# Fitting a nanobody to a cytochrome b5 heme-binding domain

How does a binder cover a surface where oily and aromatic side chains lie among histidines, acids and exposed backbone? Burying the former is generally favorable, while burying the latter costs them their hydrogen bonds to water. That is the problem at this site, built from helices and loops, on a cytochrome b5 heme-binding domain-containing protein from Nematocida.

Target sequence: MLHKKPRQYTLEEVSEHTAKDSCWIVLSNIVYDVTEYAKDHPGGSNIIYENAGKDCTDLFNTLHPWINYKKLLQNNLIGYIKKEQPEK

Starting nanobody: EVQLVESGGRLVRTGGSLRLSCAASGRTISTDSLGWFRQAPGKEREVVAAISPSGDSTWHADFVKGRFTISRDNAKNTVYLQMNSLKPEDTAVYYCAAQEPGSEWLEFQYWGQGTQVTVSS

This is the structural model for those sequences.
Amino acid sequence: MLHKKPRQYTLEEVSEHTAKDSCWIVLSNIVYDVTEYAKDHPGGSNIIYENAGKDCTDLFNTLHPWINYKKLLQNNLIGYIKKEQPEK
Amino acid sequence: EVQLVESGGRLVRTGGSLRLSCAASGRTISTDSLGWFRQAPGKEREVVAAISPSGDSTWHADFVKGRFTISRDNAKNTVYLQMNSLKPEDTAVYYCAAQEPGSEWLEFQYWGQGTQVTVSS
């Protein structure tokens, strides 16, 4: 076990991070802190801010089939979505 | 001189339907990702729908899901927005936009001039 693992979050927790000074998104159940990324990329920042606090997987995969966002955002990873057990 | 030209915007009553078209010239858009955006007076421009180059993947914003459908016809170099069950809140100028392959995250290089959609009660 015993290397450090990224924290797990609920979508509700992620949804609290919709401000320019604390901006998170979810891609493929991975939680990314894109606060500084959005500031550094003003050409795309409105779409990021409009979708902050949400699962953006379908939007980004639709617009950016050529981008490996896991590699692009590897240093922005802060955790993973906690898997709910709606039906066992 | 790349041009995107939207058409089809007009006045319609609540509950009505429209189909917007966006024709491209000066560039073949078949390898581009495409989006429809809208801007109402006093509001920020917002993404409405997106479609991948092949058309195999689409995305629609929650505020239009189930009512609007993006599609493309690469042979005609054209993207469409079918708008059903229109509400007064859908009143806006609608823009199409294209993103070249290899573009940075969420940047669009080509924008149309927009077409006005007005939905009356």

All structures and binding outcomes here are computed, with no experiment behind them. Each step mutates the parent, meaning the best nanobody so far. Numbering runs sequentially along each chain, not by an antibody scheme.

## 1. Position 99

Leucine in place of Gln99, in the binder's CDR3 loop, is predicted to boost binding. Glutamine hydrogen-bonds to target His64 and rests against Trp66. Leucine gives up the bond but touches both residues and adds target Leu63, suggesting that nonpolar contact is worth more here. The mutation is kept.

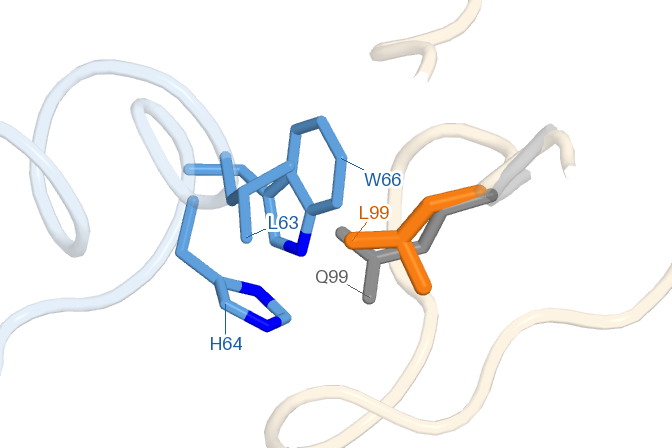
Leucine in place of Gln99, with the old side chain gray, the new one orange, and target Leu63, His64 and Trp66 blue. Throughout, dashed lines are the polar contacts of just the one model drawn; the text counts only contacts that most of the models share.

## 2. Position 105

With leucine in place of Trp105 in CDR3, predicted affinity is higher. Both side chains meet target Tyr37, Phe60 and Leu72, but leucine trades Ile25, Ile48 and Leu73 for His64 and Ile67. The smaller group may sit more comfortably in this largely hydrophobic pocket. This design becomes the parent.

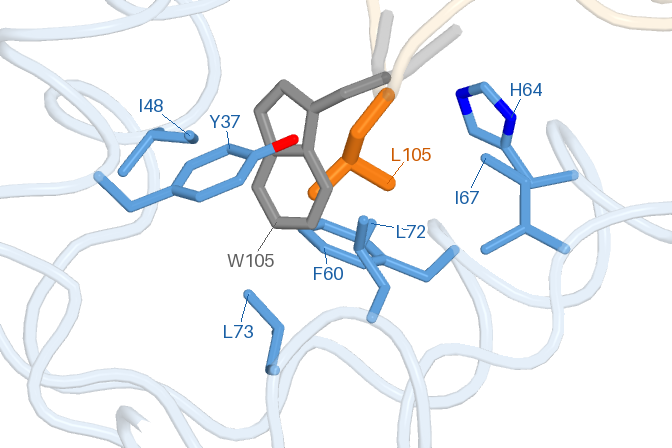
Leucine in place of Trp105, among target Tyr37, Phe60, His64 and Leu72.

## 3. Positions 103 and 106

Glycine in place of both Ser103 and Leu106, in CDR3, outperforms the parent in silico. Position 103 loses its backbone hydrogen bond to target Trp66. Position 106 sheds its packing against target Gly44, Ile47, Ile48, Phe60 and His64, but retains its backbone bond to His64.

Among other shifts, binder Val47 gains contact with target Ile47 and Glu50, and binder Glu104 with target His41. A more flexible loop may settle differently, though neither mutation can be credited alone. Both carry forward.

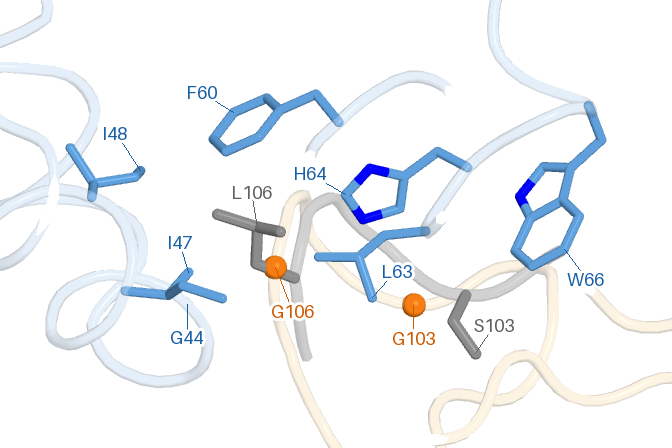
Glycines in place of Ser103 and Leu106, with target Ile47, Ile48, His64 and Trp66.

## 4. Positions 59 and 101

Methionine in place of Trp59 (CDR2), together with phenylalanine in place of Pro101 (CDR3), scores far below the parent. No reliable bound arrangement emerges. In the parent, Trp59 covers target Asp58 and Leu59, while Pro101 meets target Trp66. Losing a broad ring or a loop-stiffening proline could matter, but the effects cannot be separated.

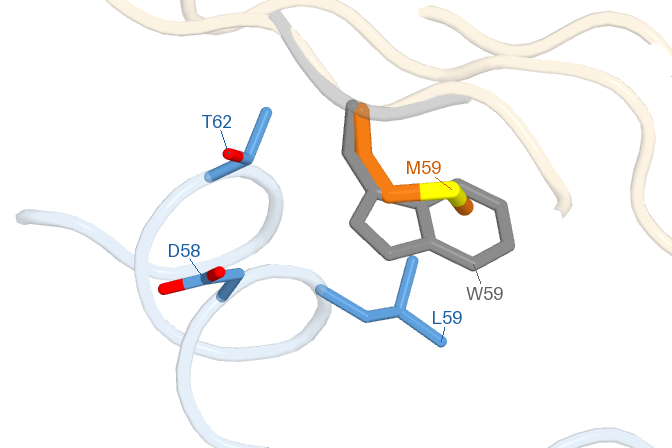
Methionine in place of Trp59, overlaid on the parent's pose beside target Asp58, Leu59 and Thr62.

## 5. Position 108

Tryptophan in place of Phe108, in CDR3, greatly reduces predicted binding. Either ring touches target Leu63, but binder Leu99 now loses target His64, and binder Glu104 loses target His41 and Gly43. The larger ring may displace its neighbors, at a cost that a new backbone bond from binder Gly103 to target Trp66 does not repay.

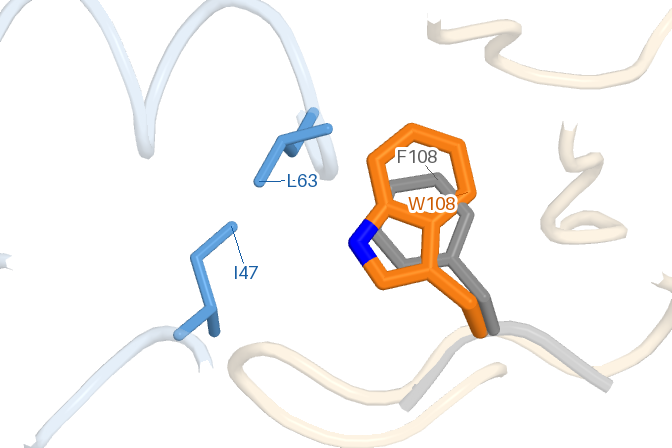
Tryptophan in place of Phe108, near target Ile47 and Leu63.

## 6. Position 99

Predicted affinity is far lower with histidine in place of Leu99. Histidine still reaches target Leu63, His64 and Trp66, and the only loss is between binder Leu105 and target Leu72. The contacts explain little, although burying a polar ring without a hydrogen-bond partner may be costly.

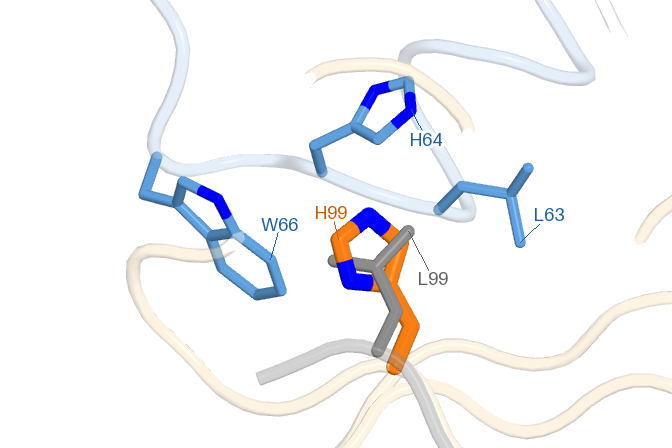
Histidine in place of Leu99, beside target Leu63, His64 and Trp66.

## 7. Position 106

Tyrosine in place of Gly106 leaves predicted binding essentially unchanged. It keeps the backbone bond to target His64 and spreads over a patch including Gly44, Ile47, Ile48, Leu59 and Leu63. However, binder Val47 and Glu104 lose the contacts gained in step 3, so the effects may cancel. Glycine stays.

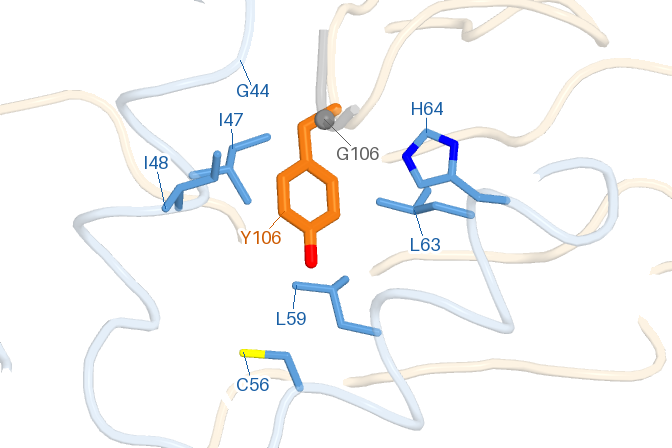
Tyrosine in place of Gly106, with target Gly44, Ile47, Ile48, Leu59, Leu63 and His64.

## 8. Position 105

Glutamine in place of Leu105 underperforms badly in silico, and the nanobody can no longer be placed with confidence. Leucine lies against target Tyr37, Phe60, His64 and Leu72. An amide of similar size probably gains too little there to pay for leaving water.

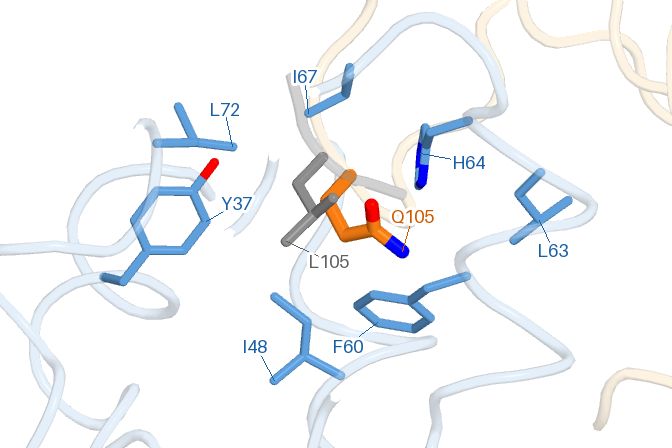
Glutamine in place of Leu105, overlaid on the parent's pose among target Tyr37, Phe60, His64 and Leu72.

## 9. Position 107

Proline in place of Glu107, in CDR3, is predicted to diminish binding sharply. It keeps contact with target Gly43 and adds Ser45, while the loop forms new hydrogen bonds to target Tyr37, His41 and Trp66. Binder Val47, however, loses its packing and backbone bond to target Glu50. Proline's constrained backbone may reposition the nanobody at the framework's expense.

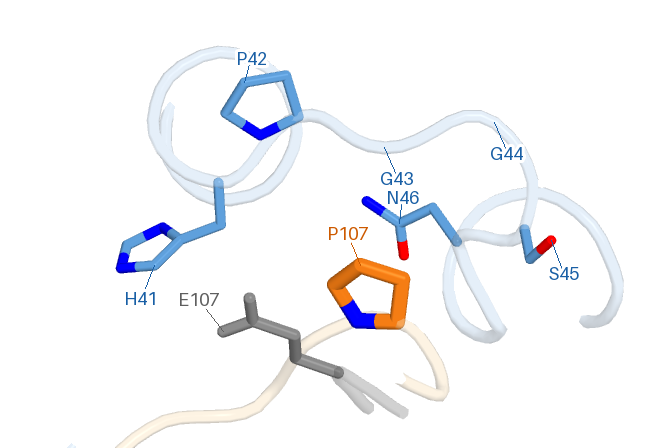
Proline in place of Glu107, along target His41 through Asn46.

## 10. Position 108

With tyrosine in place of Phe108, the design scores far below the parent. The ring still meets target Leu63, and binder Leu105 slips away from target Leu72. So small a change hardly explains the drop, but, as with tryptophan, there may be no room for anything beyond phenylalanine.

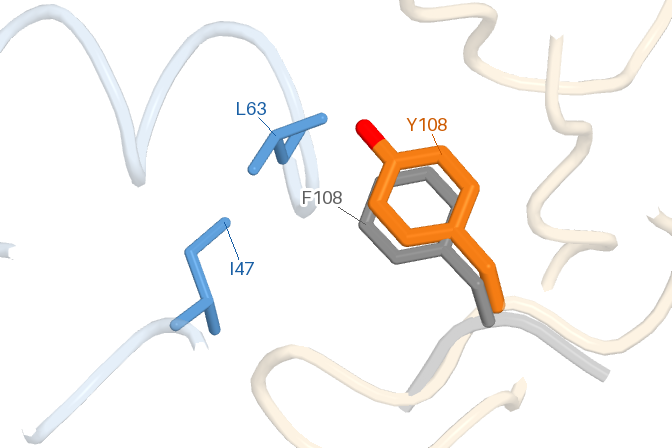
Tyrosine in place of Phe108, near target Ile47 and Leu63.

## 11. Position 51

Leucine in place of Ile51, in CDR2, lowers predicted affinity. Both merely graze target Thr62, so the effect is probably indirect. Despite some gains elsewhere, binder Ser57 loses its hydrogen bond to target Thr62, binder Val47 leaves target Ile47, and binder Pro101 leaves target Trp66.

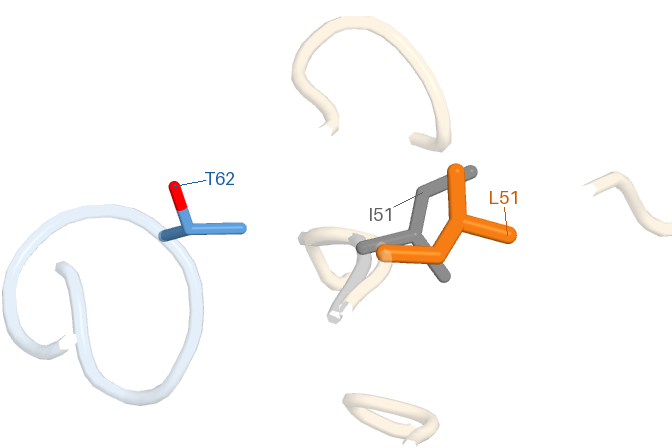
Leucine in place of Ile51, with target Thr62.

## 12. Position 57

Predicted binding is about the same with threonine in place of Ser57, in CDR2. Threonine still touches target Thr62 but lacks serine's hydrogen bond to it, suggesting that this bond contributes little. The parent keeps serine.

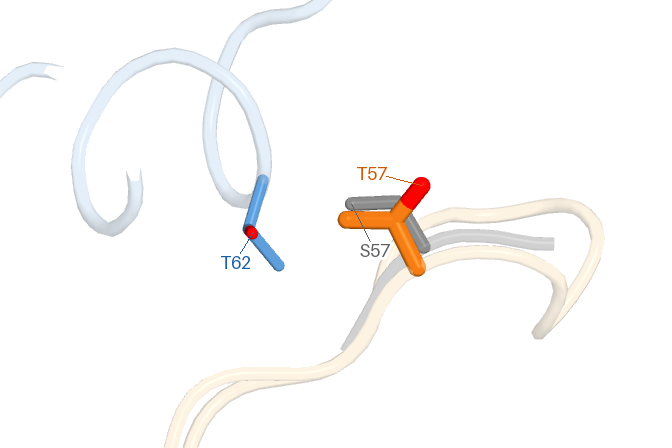
Threonine in place of Ser57, beside target Thr62.

## 13. Position 105

Tryptophan in place of Leu105 underperforms the parent in silico. The ring reaches target Ile25, Val34, Ile48 and Leu73 but gives up Leu72, and binder Glu104 loses its bond to the backbone of target Gly43. This agrees with step 2: a longer reach need not mean a better fit.

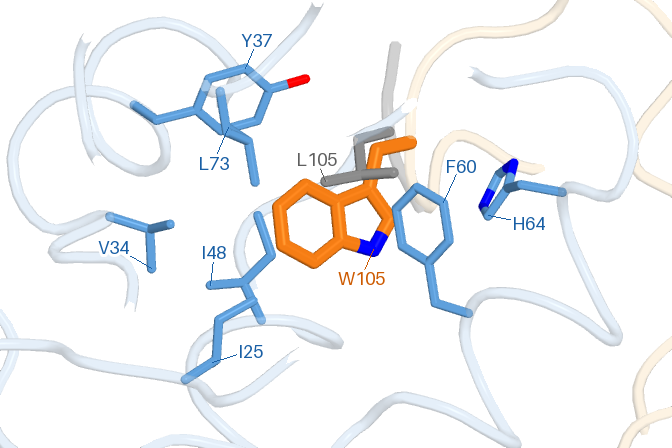
Tryptophan in place of Leu105, among target Ile25, Val34, Tyr37, Ile48, Phe60 and Leu73.

## 14. Position 33

Isoleucine in place of Ser33, in CDR1, gives much lower predicted affinity and no trustworthy model of the complex. Serine nestles against target Leu63 and hydrogen-bonds to its backbone. Isoleucine has no hydroxyl to offer, and its branched bulk may also crowd the spot.

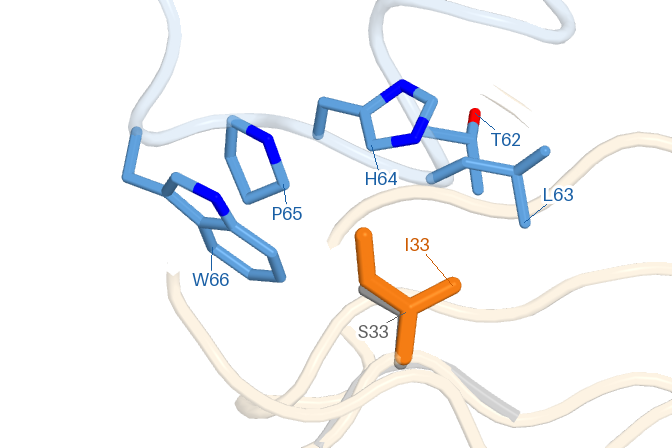
Isoleucine in place of Ser33, overlaid on the parent's pose along target Thr62 through Trp66.

## 15. Position 105

Glycine in place of Leu105 is predicted to diminish binding greatly. Leucine's packing on target Tyr37, Phe60, His64 and Leu72 gives way to a faint brush with Gly44 and His64, and neighboring binder Glu104 loses its hold too. The pocket apparently needs filling.

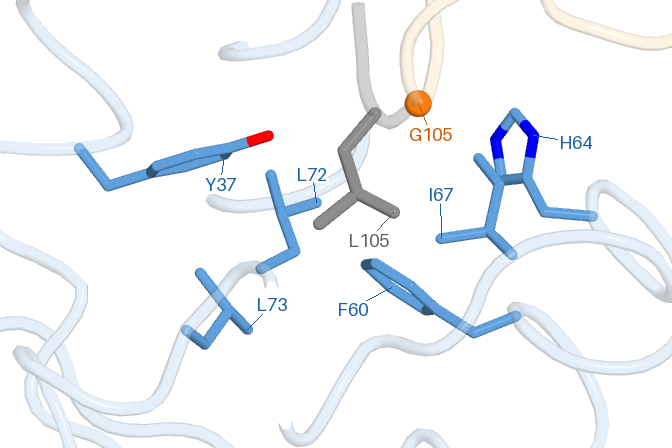
Glycine in place of Leu105, with target Tyr37, Phe60, His64 and Leu72.

## 16. Position 99

With aspartate in place of Leu99, predicted binding is reduced. Like the original glutamine, aspartate hydrogen-bonds to target His64 and touches Trp66 but misses Leu63. Binder Glu104 and Leu105 also lose contacts. The bond may partly offset the cost of polarity, which would fit a milder drop than histidine's.

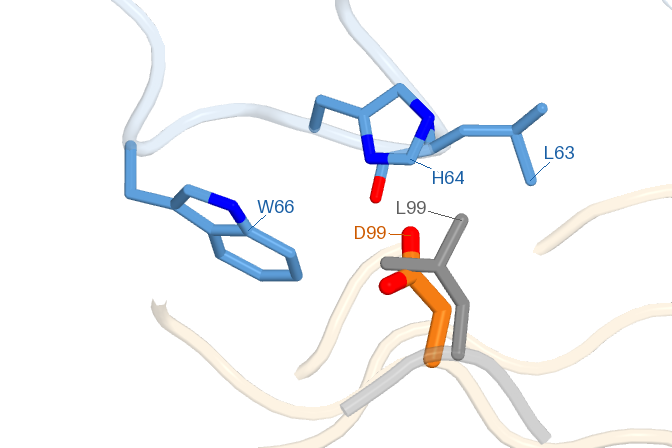
Aspartate in place of Leu99, beside target Leu63, His64 and Trp66.

## What this target wants

The best design comes from step 3, with leucines at 99 and 105 and glycines at 103 and 106. It scores far above the starting nanobody, although its predicted interface is only moderately confident.

Final sequence: EVQLVESGGRLVRTGGSLRLSCAASGRTISTDSLGWFRQAPGKEREVVAAISPSGDSTWHADFVKGRFTISRDNAKNTVYLQMNSLKPEDTAVYYCAALEPGGELGEFQYWGQGTQVTVSS

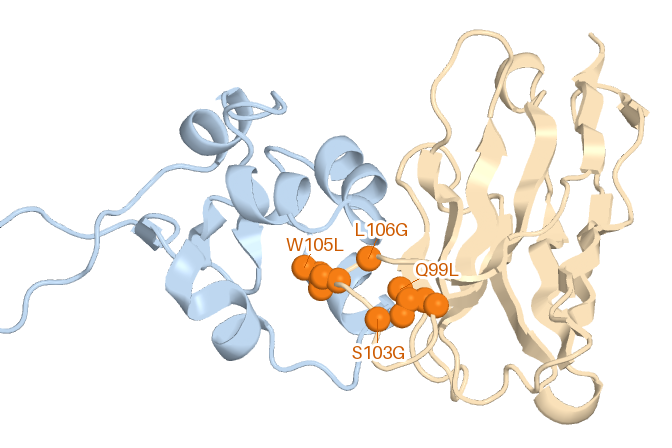
The final complex, with the target pale blue, the binder pale orange, and side chains that differ from the start as orange spheres.

The predictions favor medium-sized hydrophobic side chains in the binder's CDR3: Leu105 in the pocket lined by target Tyr37, Phe60, His64 and Leu72, Leu99 across target Leu63, His64 and Trp66, and Phe108 against target Leu63. They also favor keeping the binder's small, hydrogen-bonding Ser33, its Ile51, and its Trp59 and Pro101, which are tested only together. Binder position 106 bonds through its backbone and accepts glycine or tyrosine, while 57 accepts serine or threonine.

They disfavor polar residues at 99 or 105, an empty or oversized 105, larger rings at 108 and proline at 107. Added contacts alone do not raise predicted affinity, so each mutation is best judged by what it does to the whole interface.